Designing a nanobody against a DUF433 domain-containing protein

The target is a DUF433 domain-containing protein from Planctomycetia: MPTKTETQYHHLEPRPGSNYRQLFLKGRRIRAAVVDEAIHGPDPFTPEEFASEYQVPLEAVREALEYVAQNRPLIEQERDHEAARLRARGLGGPTQG

The starting nanobody, numbered sequentially along its chain: QVQLQESGGGLVQAGGSLRLSCTVSGRGFFTGATGWFRQAAGKGREFVAAMITSIGSTYHTDSVKGRFTISKDSAKNTMYLQMNSLKPEDTAVYYCAHRLGPSVTDDPDDYDNWGQGTQVTVSS

Backbone model:
Amino acid sequence: MPTKTETQYHHLEPRPGSNYRQLFLKGRRIRAAVVDEAIHGPDPFTPEEFASEYQVPLEAVREALEYVAQNRPLIEQERDHEAARLRARGLGGPTQG
Amino acid sequence: QVQLQESGGGLVQAGGSLRLSCTVSGRGFFTGATGWFRQAAGKGREFVAAMITSIGSTYHTDSVKGRFTISKDSAKNTMYLQMNSLKPEDTAVYYCAHRLGPSVTDDPDDYDNWGQGTQVTVSS
Repeated sequence: MPTKTETQYHHLEPRPGSNYRQLFLKGRRIRAAVVDEAIHGPDPFTPEEFASEYQVPLEAVREALEYVAQNRPLIEQERDHEAARLRARGLGGPTQG
Repeated sequence: QVQLQESGGGLVQAGGSLRLSCTVSGRGFFTGATGWFRQAAGKGREFVAAMITSIGSTYHTDSVKGRFTISKDSAKNTMYLQMNSLKPEDTAVYYCAHRLGPSVTDDPDDYDNWGQGTQVTVSS
């Protein structure tokens, strides 16, 4: 039986059976790391824009950002594991379009 | 709000062609992967093809490589699936799907947003 989450987050949850130990937005298939990347990436959302676009509470976005800041080693490890797993399935390299 | 709308399905003879379109509202078109799944009667949803829209990287399942091409028109927030050399086994409801994230996956459980589907029927 998985251990209970130690987090105090109200809008994040684990996704049992997924390839990720990090938390997801509650009820969605969106990892906390992906929210962080959307806001800090090259064409960034504001937290308010993200919340509106994906119809999640603004507090969910803020919790995801705090969670990522508190869990960077796990986030980096899972990014590396994802890249390796998808490459092994033939999805890791780009196809020229 | 991210919404997906498919069009372009229909009935076509084996060996023929169809082009499916998926319009993605909002900024979601540029911030993840958008792709196509298909579901034949009585079966689960099967990955067909997807694109990481911001960089244009494309991925196709083996059974459609060389026959189907995924492309985009960013000015129209639209992704296309050009389907050539169609076979009766390509008959299915085709769904457009979107996920946030830096990669394509062939698992429908990883896609958060879905269109309503468009029927493609390939007759002998």

All structures and outcomes here are computed rather than measured, with each effect judged by how a prediction rates the interface.

What happens with S103G+D106M+D109A, written here as S103->G + D106->M + D109->A? In the binder's CDR3, S103 hydrogen-bonds to target E82, while D106 and D109 form salt bridges with target R89 and R29. The mutant is a far poorer predicted binder, with no reliable placement on the target. Removing acids that face arginines is a plausible cause, though no mutation is isolated.

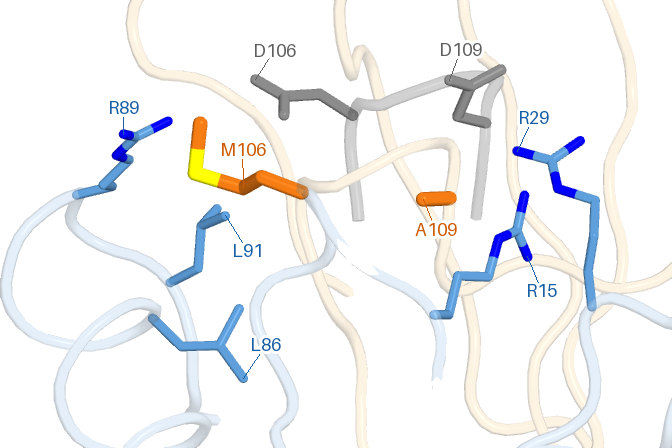
D106->M and D109->A near target R15, R29, R89 and L91, with old side chains gray, new ones orange and target residues blue. Here and below, any dashes link polar atoms that lie close in one sampled model; the discussion ignores those that don't recur across predictions.

How about R27->G + S103->G? R27, in CDR1, pairs with target D43 and E49 and lies against F45; S103 bonds to target E82. The calculation strongly disfavors this pair and settles on no pose. Glycine has no side chain, so both loops probably lose a foothold.

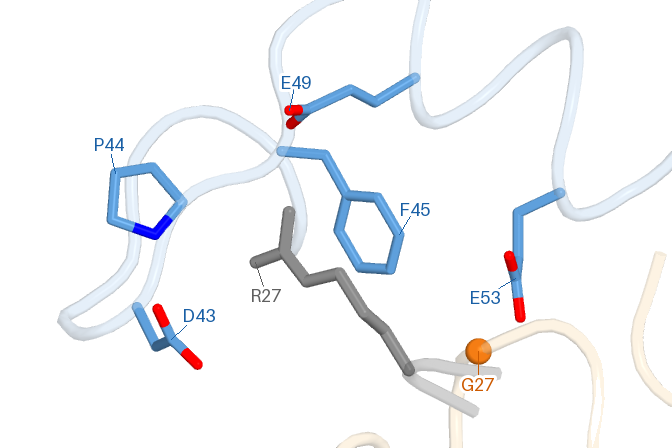
R27->G, overlaid on the earlier pose, near target D43, F45, E49 and E53.

What does G28->S + Y111->K do? The binder's G28 backbone bonds to target E53, and its Y111 grazes target R29. This mutant is predicted to bind much worse. Its placement is uncertain, and the modest original contacts do not explain so large a loss.

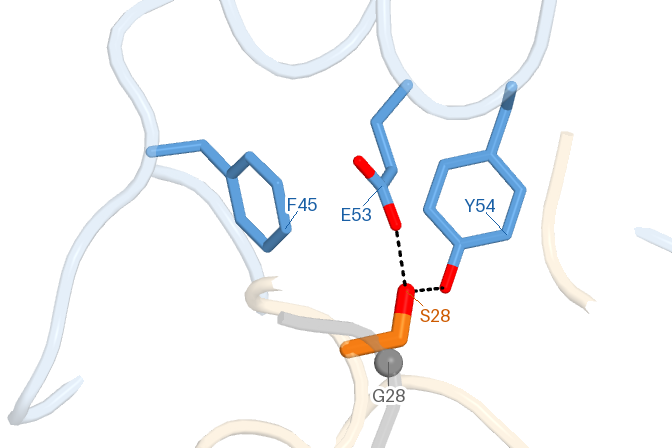
G28->S beside target F45, E53 and Y54.

And G26->H + Y59->F? G26 just reaches target E53, while Y59, in CDR2, rests on target L91 and bonds to the G93 backbone. The pair is predicted to be deleterious, and no dependable pose emerges. Phenylalanine lacks tyrosine's hydroxyl, but the histidine could equally be responsible.

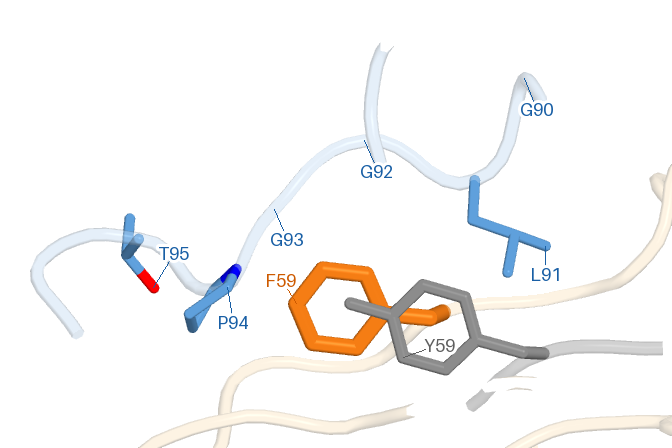
Y59->F beside target L91, G92 and G93.

What should we expect from G28->A + S103->T + D109->E? The old residues touch the target at E53, at E82, and at R15 and R29, respectively. The mutant is a better predicted binder and replaces the start as the working design. Those contacts survive, T103 adds packing on target L86, and E109 now forms salt bridges with both arginines. Extra reach with unchanged chemistry may be the gain, though the credit cannot be divided.

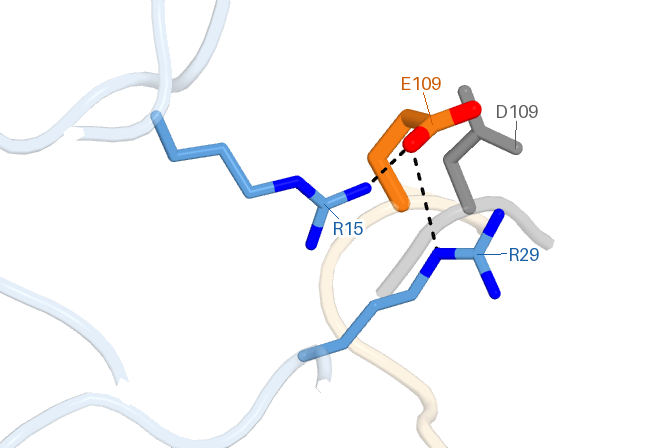
D109->E with target R15 and R29.

Where does T58->V + E109->D + D112->I lead? T58 has no lasting partner, E109 pairs with target R15 and R29, and D112 pairs with target R28 and bonds to the R29 backbone. The calculation disfavors it. D109 keeps only R29, and I112 exchanges its polar bonds for packing on target I30 and Y54. That packing seemingly cannot repay the lost charge pairs.

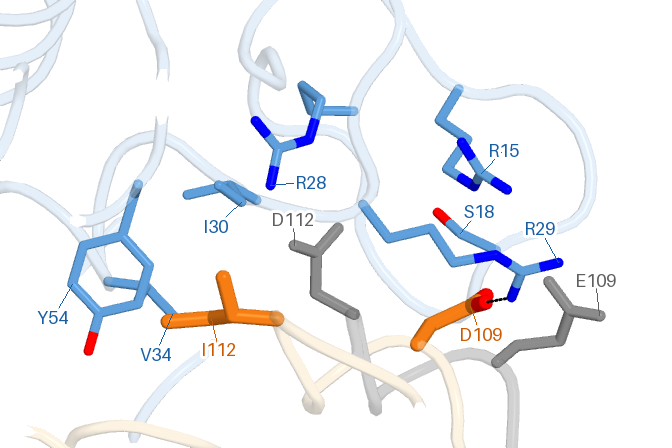
D112->I and E109->D among target R15, R28, R29, I30 and Y54.

How does T31->L + D112->E fare? T31, in CDR1, leans on target F45, and D112 sits against target R28, R29 and I30. Predicted binding is far worse. L31 still meets F45, but E112 retains only I30, and hydrogen bonds to target R15, E53 and Y54 disappear elsewhere. Keeping a charge evidently does not guarantee keeping its partner.

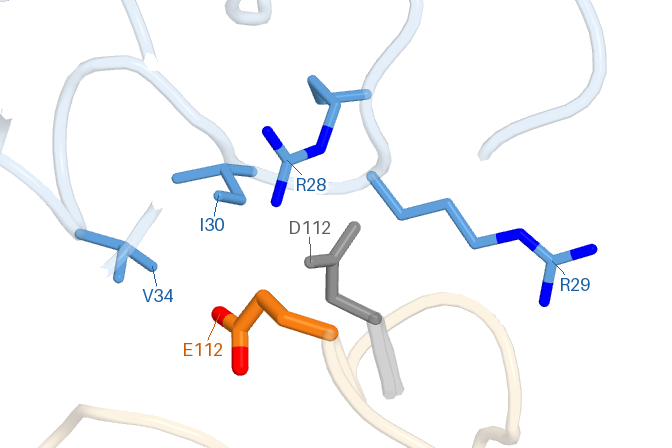
D112->E with target R28, R29, I30 and V34.

What of G101->F + T103->Y in CDR3? G101 brushes target V34 and E37, while T103 bonds to target E82 and touches L86. The change is predicted to be strongly deleterious, leaving the nanobody without a clear position. Two aromatic rings may be a poor match for this acidic patch.

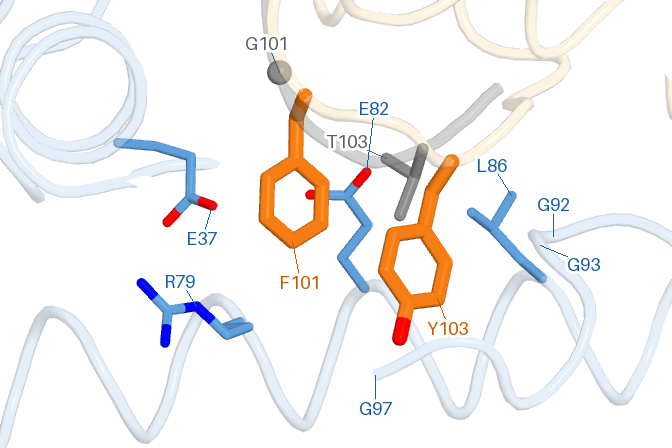
T103->Y and G101->F near target E37, E82 and L86.

What follows from T105->S + D112->E? T105 lightly touches target L86 and L91, and D112 holds target R28. The result is a poorer predicted binder. S105 stays peripheral, while E112 rests on target R29 and I30 without a salt bridge. An acid left unpaired again looks like the cost.

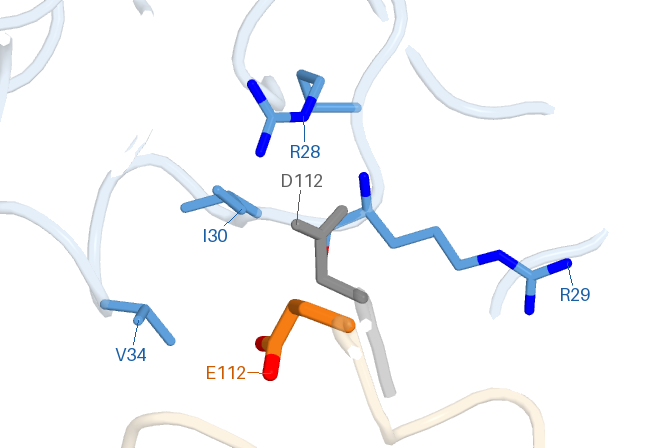
D112->E beside target R28, R29 and I30.

Does R27->Y + Y59->M help or hurt? R27 pairs with target D43 and E49, and Y59 covers target L91 and G92. The calculation heavily disfavors the mutant and finds no trustworthy pose. Both mutants lacking R27 do badly, suggesting that these acids want a positive partner, although each carries a second mutation.

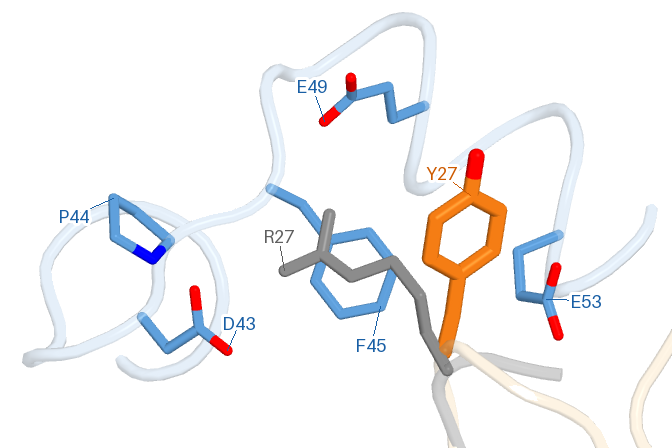
R27->Y near target D43, F45 and E49.

What about Y59->F + Y111->N? Y59 lies on target L91 and G92, and Y111 skims target R29. This mutant is predicted to bind worse. Both new residues keep those contacts, though the binder's E109 loses its backbone bond to target R15. The contacts at the mutated sites leave the decline unexplained.

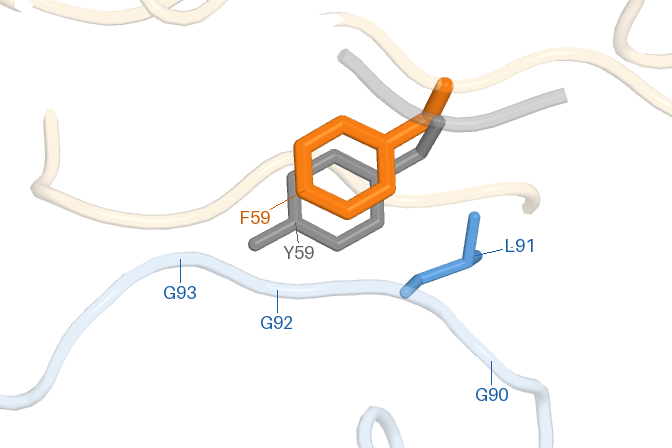
Y59->F with target G90, L91, G92 and G93.

How would you call T58->H + L100->Y? T58 makes no regular contact, whereas L100 nestles among target I30, V34, F50 and Y54. The pair is predicted to be deleterious. H58 reaches target T95, but Y100 loses V34 and F50. This hydrophobic patch probably fits leucine better than a larger, flat ring.

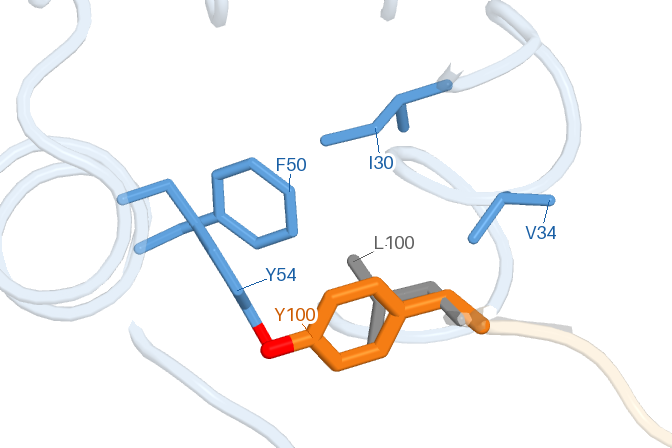
L100->Y among target I30, V34, F50 and Y54.

What comes of P102->R + T105->S? P102 presses against target E37, and T105 grazes target L86 and L91. The calculation favors this mutant, which becomes the working design. The new residues hardly touch the target, but binder R99 gains a salt bridge to target E82, T31 a hydrogen bond to target Y54, and V104 packing on target L91. Removing proline may let CDR3 settle differently, although serine could contribute.

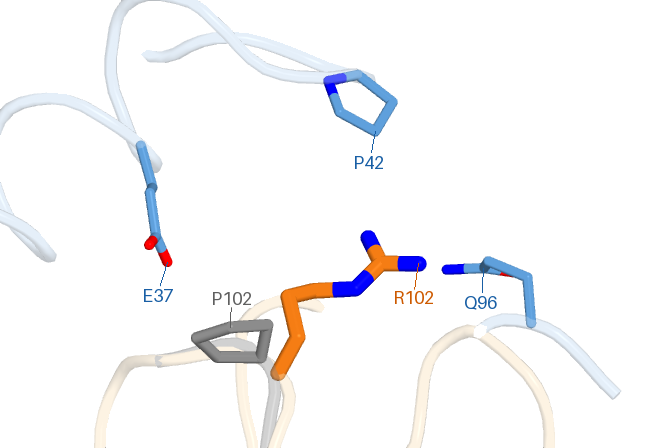
P102->R near target E37, P42 and Q96.

What happens with T31->L + R99->G + L100->Q? T31 touches target F45 and Y54, R99 pairs with target E82, and L100 fills the hydrophobic patch. The mutant is a much poorer predicted binder and cannot be placed with confidence. Losing a salt bridge while putting a polar amide against nonpolar residues is a likely explanation.

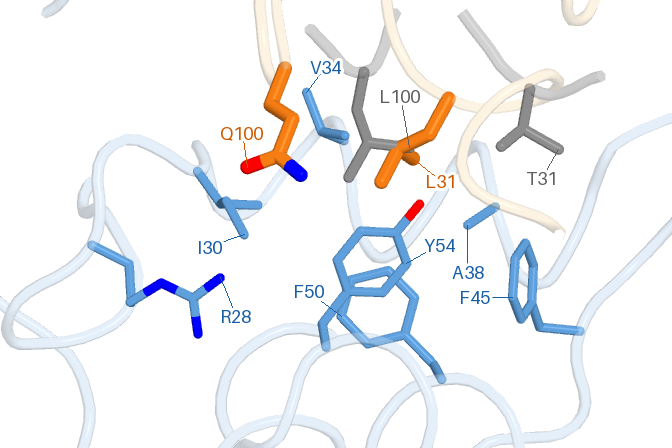
L100->Q and T31->L among target I30, V34, F45, F50 and Y54.

And G26->Y + Y111->F, where the old residues only brush target E53 and R29, respectively? The calculation disfavors it. Y26 finds no stable partner, F111 remains marginal, and binder R27 and A28 lose their backbone bonds to target E53. Replacing G26 may distort CDR1, which would also fit the earlier histidine mutant.

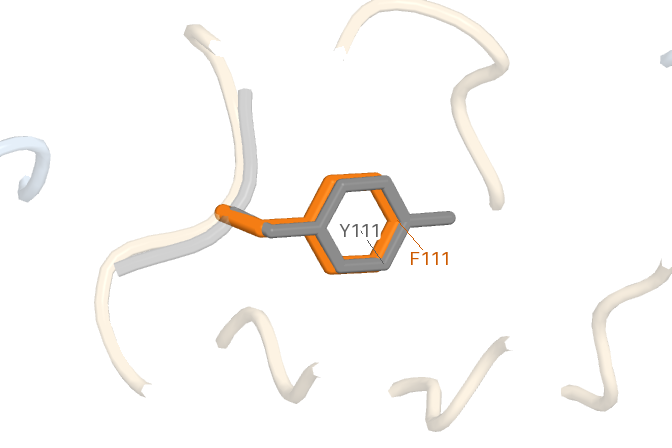
Y111->F, with no target residue near enough to be drawn.

What does G101->R + D112->E bring? G101 scarcely touches target V34 and E37, and D112 pairs with target R28. The change is predicted to be beneficial and enters the working design. R101 forms salt bridges with target E37 and E82, despite lying near target R31, and E112 switches from R28 to R31. These gains apparently outweigh CDR1's lost backbone bonds to target E53. Since D112->E appears earlier in two disfavored mutants, the benefit probably comes from R101 or from the combination.

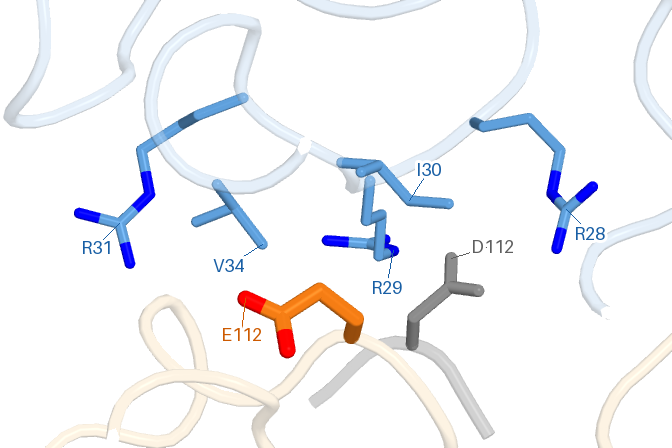
D112->E with target R28, I30, R31 and V34.

How does R101->H + D107->W + D110->Y turn out? R101 pairs with target E37 and E82, D107 bonds to target N19, and D110 engages target Y20 and R85. The mutant is predicted to bind far worse, with its pose unresolved. Rings presumably cannot replace this network of charged and polar bonds.

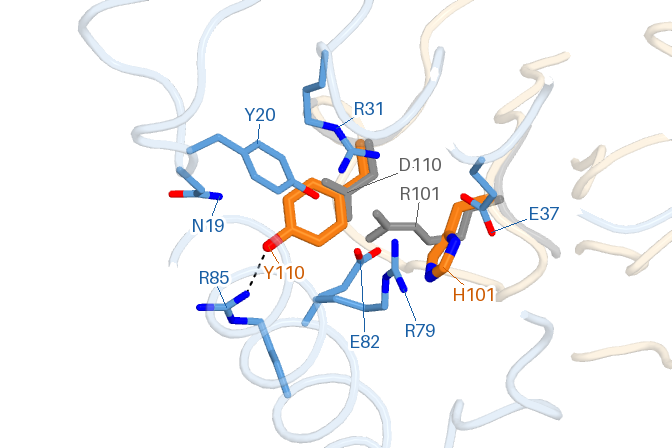
D110->Y and R101->H near target Y20, E37, E82 and R85.

The best design overall, a far better predicted binder than the start, carries G28->A + G101->R + P102->R + S103->T + T105->S + D109->E + D112->E.

Its sequence: QVQLQESGGGLVQAGGSLRLSCTVSGRAFFTGATGWFRQAAGKGREFVAAMITSIGSTYHTDSVKGRFTISKDSAKNTMYLQMNSLKPEDTAVYYCAHRLRRTVSDDPEDYENWGQGTQVTVSS

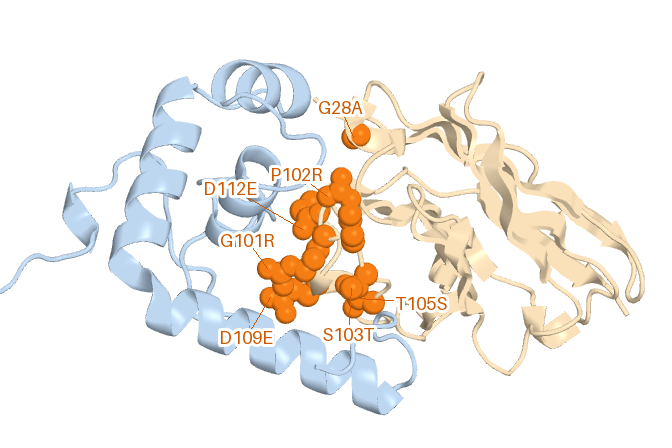
The whole final complex, with the target pale blue, the binder pale orange and side chains that differ from the start as orange spheres.

So what does this target want? The predictions favor matched charges around a hydrophobic anchor. That anchor is the binder's leucine at 100, against target V34, F45, F50 and Y54, with further packing from binder Y59 on target L91. Binder arginines suit the acidic patches: R27 faces target D43 and E49, R99 faces E82, and R101 spans E37 and E82. Binder acids suit the basic and polar ones: D106 and D110 pair with target R85, D106 also with R89, and E112 with R31, while D107 and E109 end up bonding to the target's S18 to Y20 loop.

The predictions also favor arginine at binder position 102 alongside small hydroxyl side chains at 103 and 105. They disfavor mutants that strip away paired charges, enlarge the binder's G26, replace its Y59 or Y111, or put tyrosine or glutamine at 100. Because every mutation comes with others, these preferences are inferences, and even aspartate to glutamate should be judged by whether the new side chain finds a partner.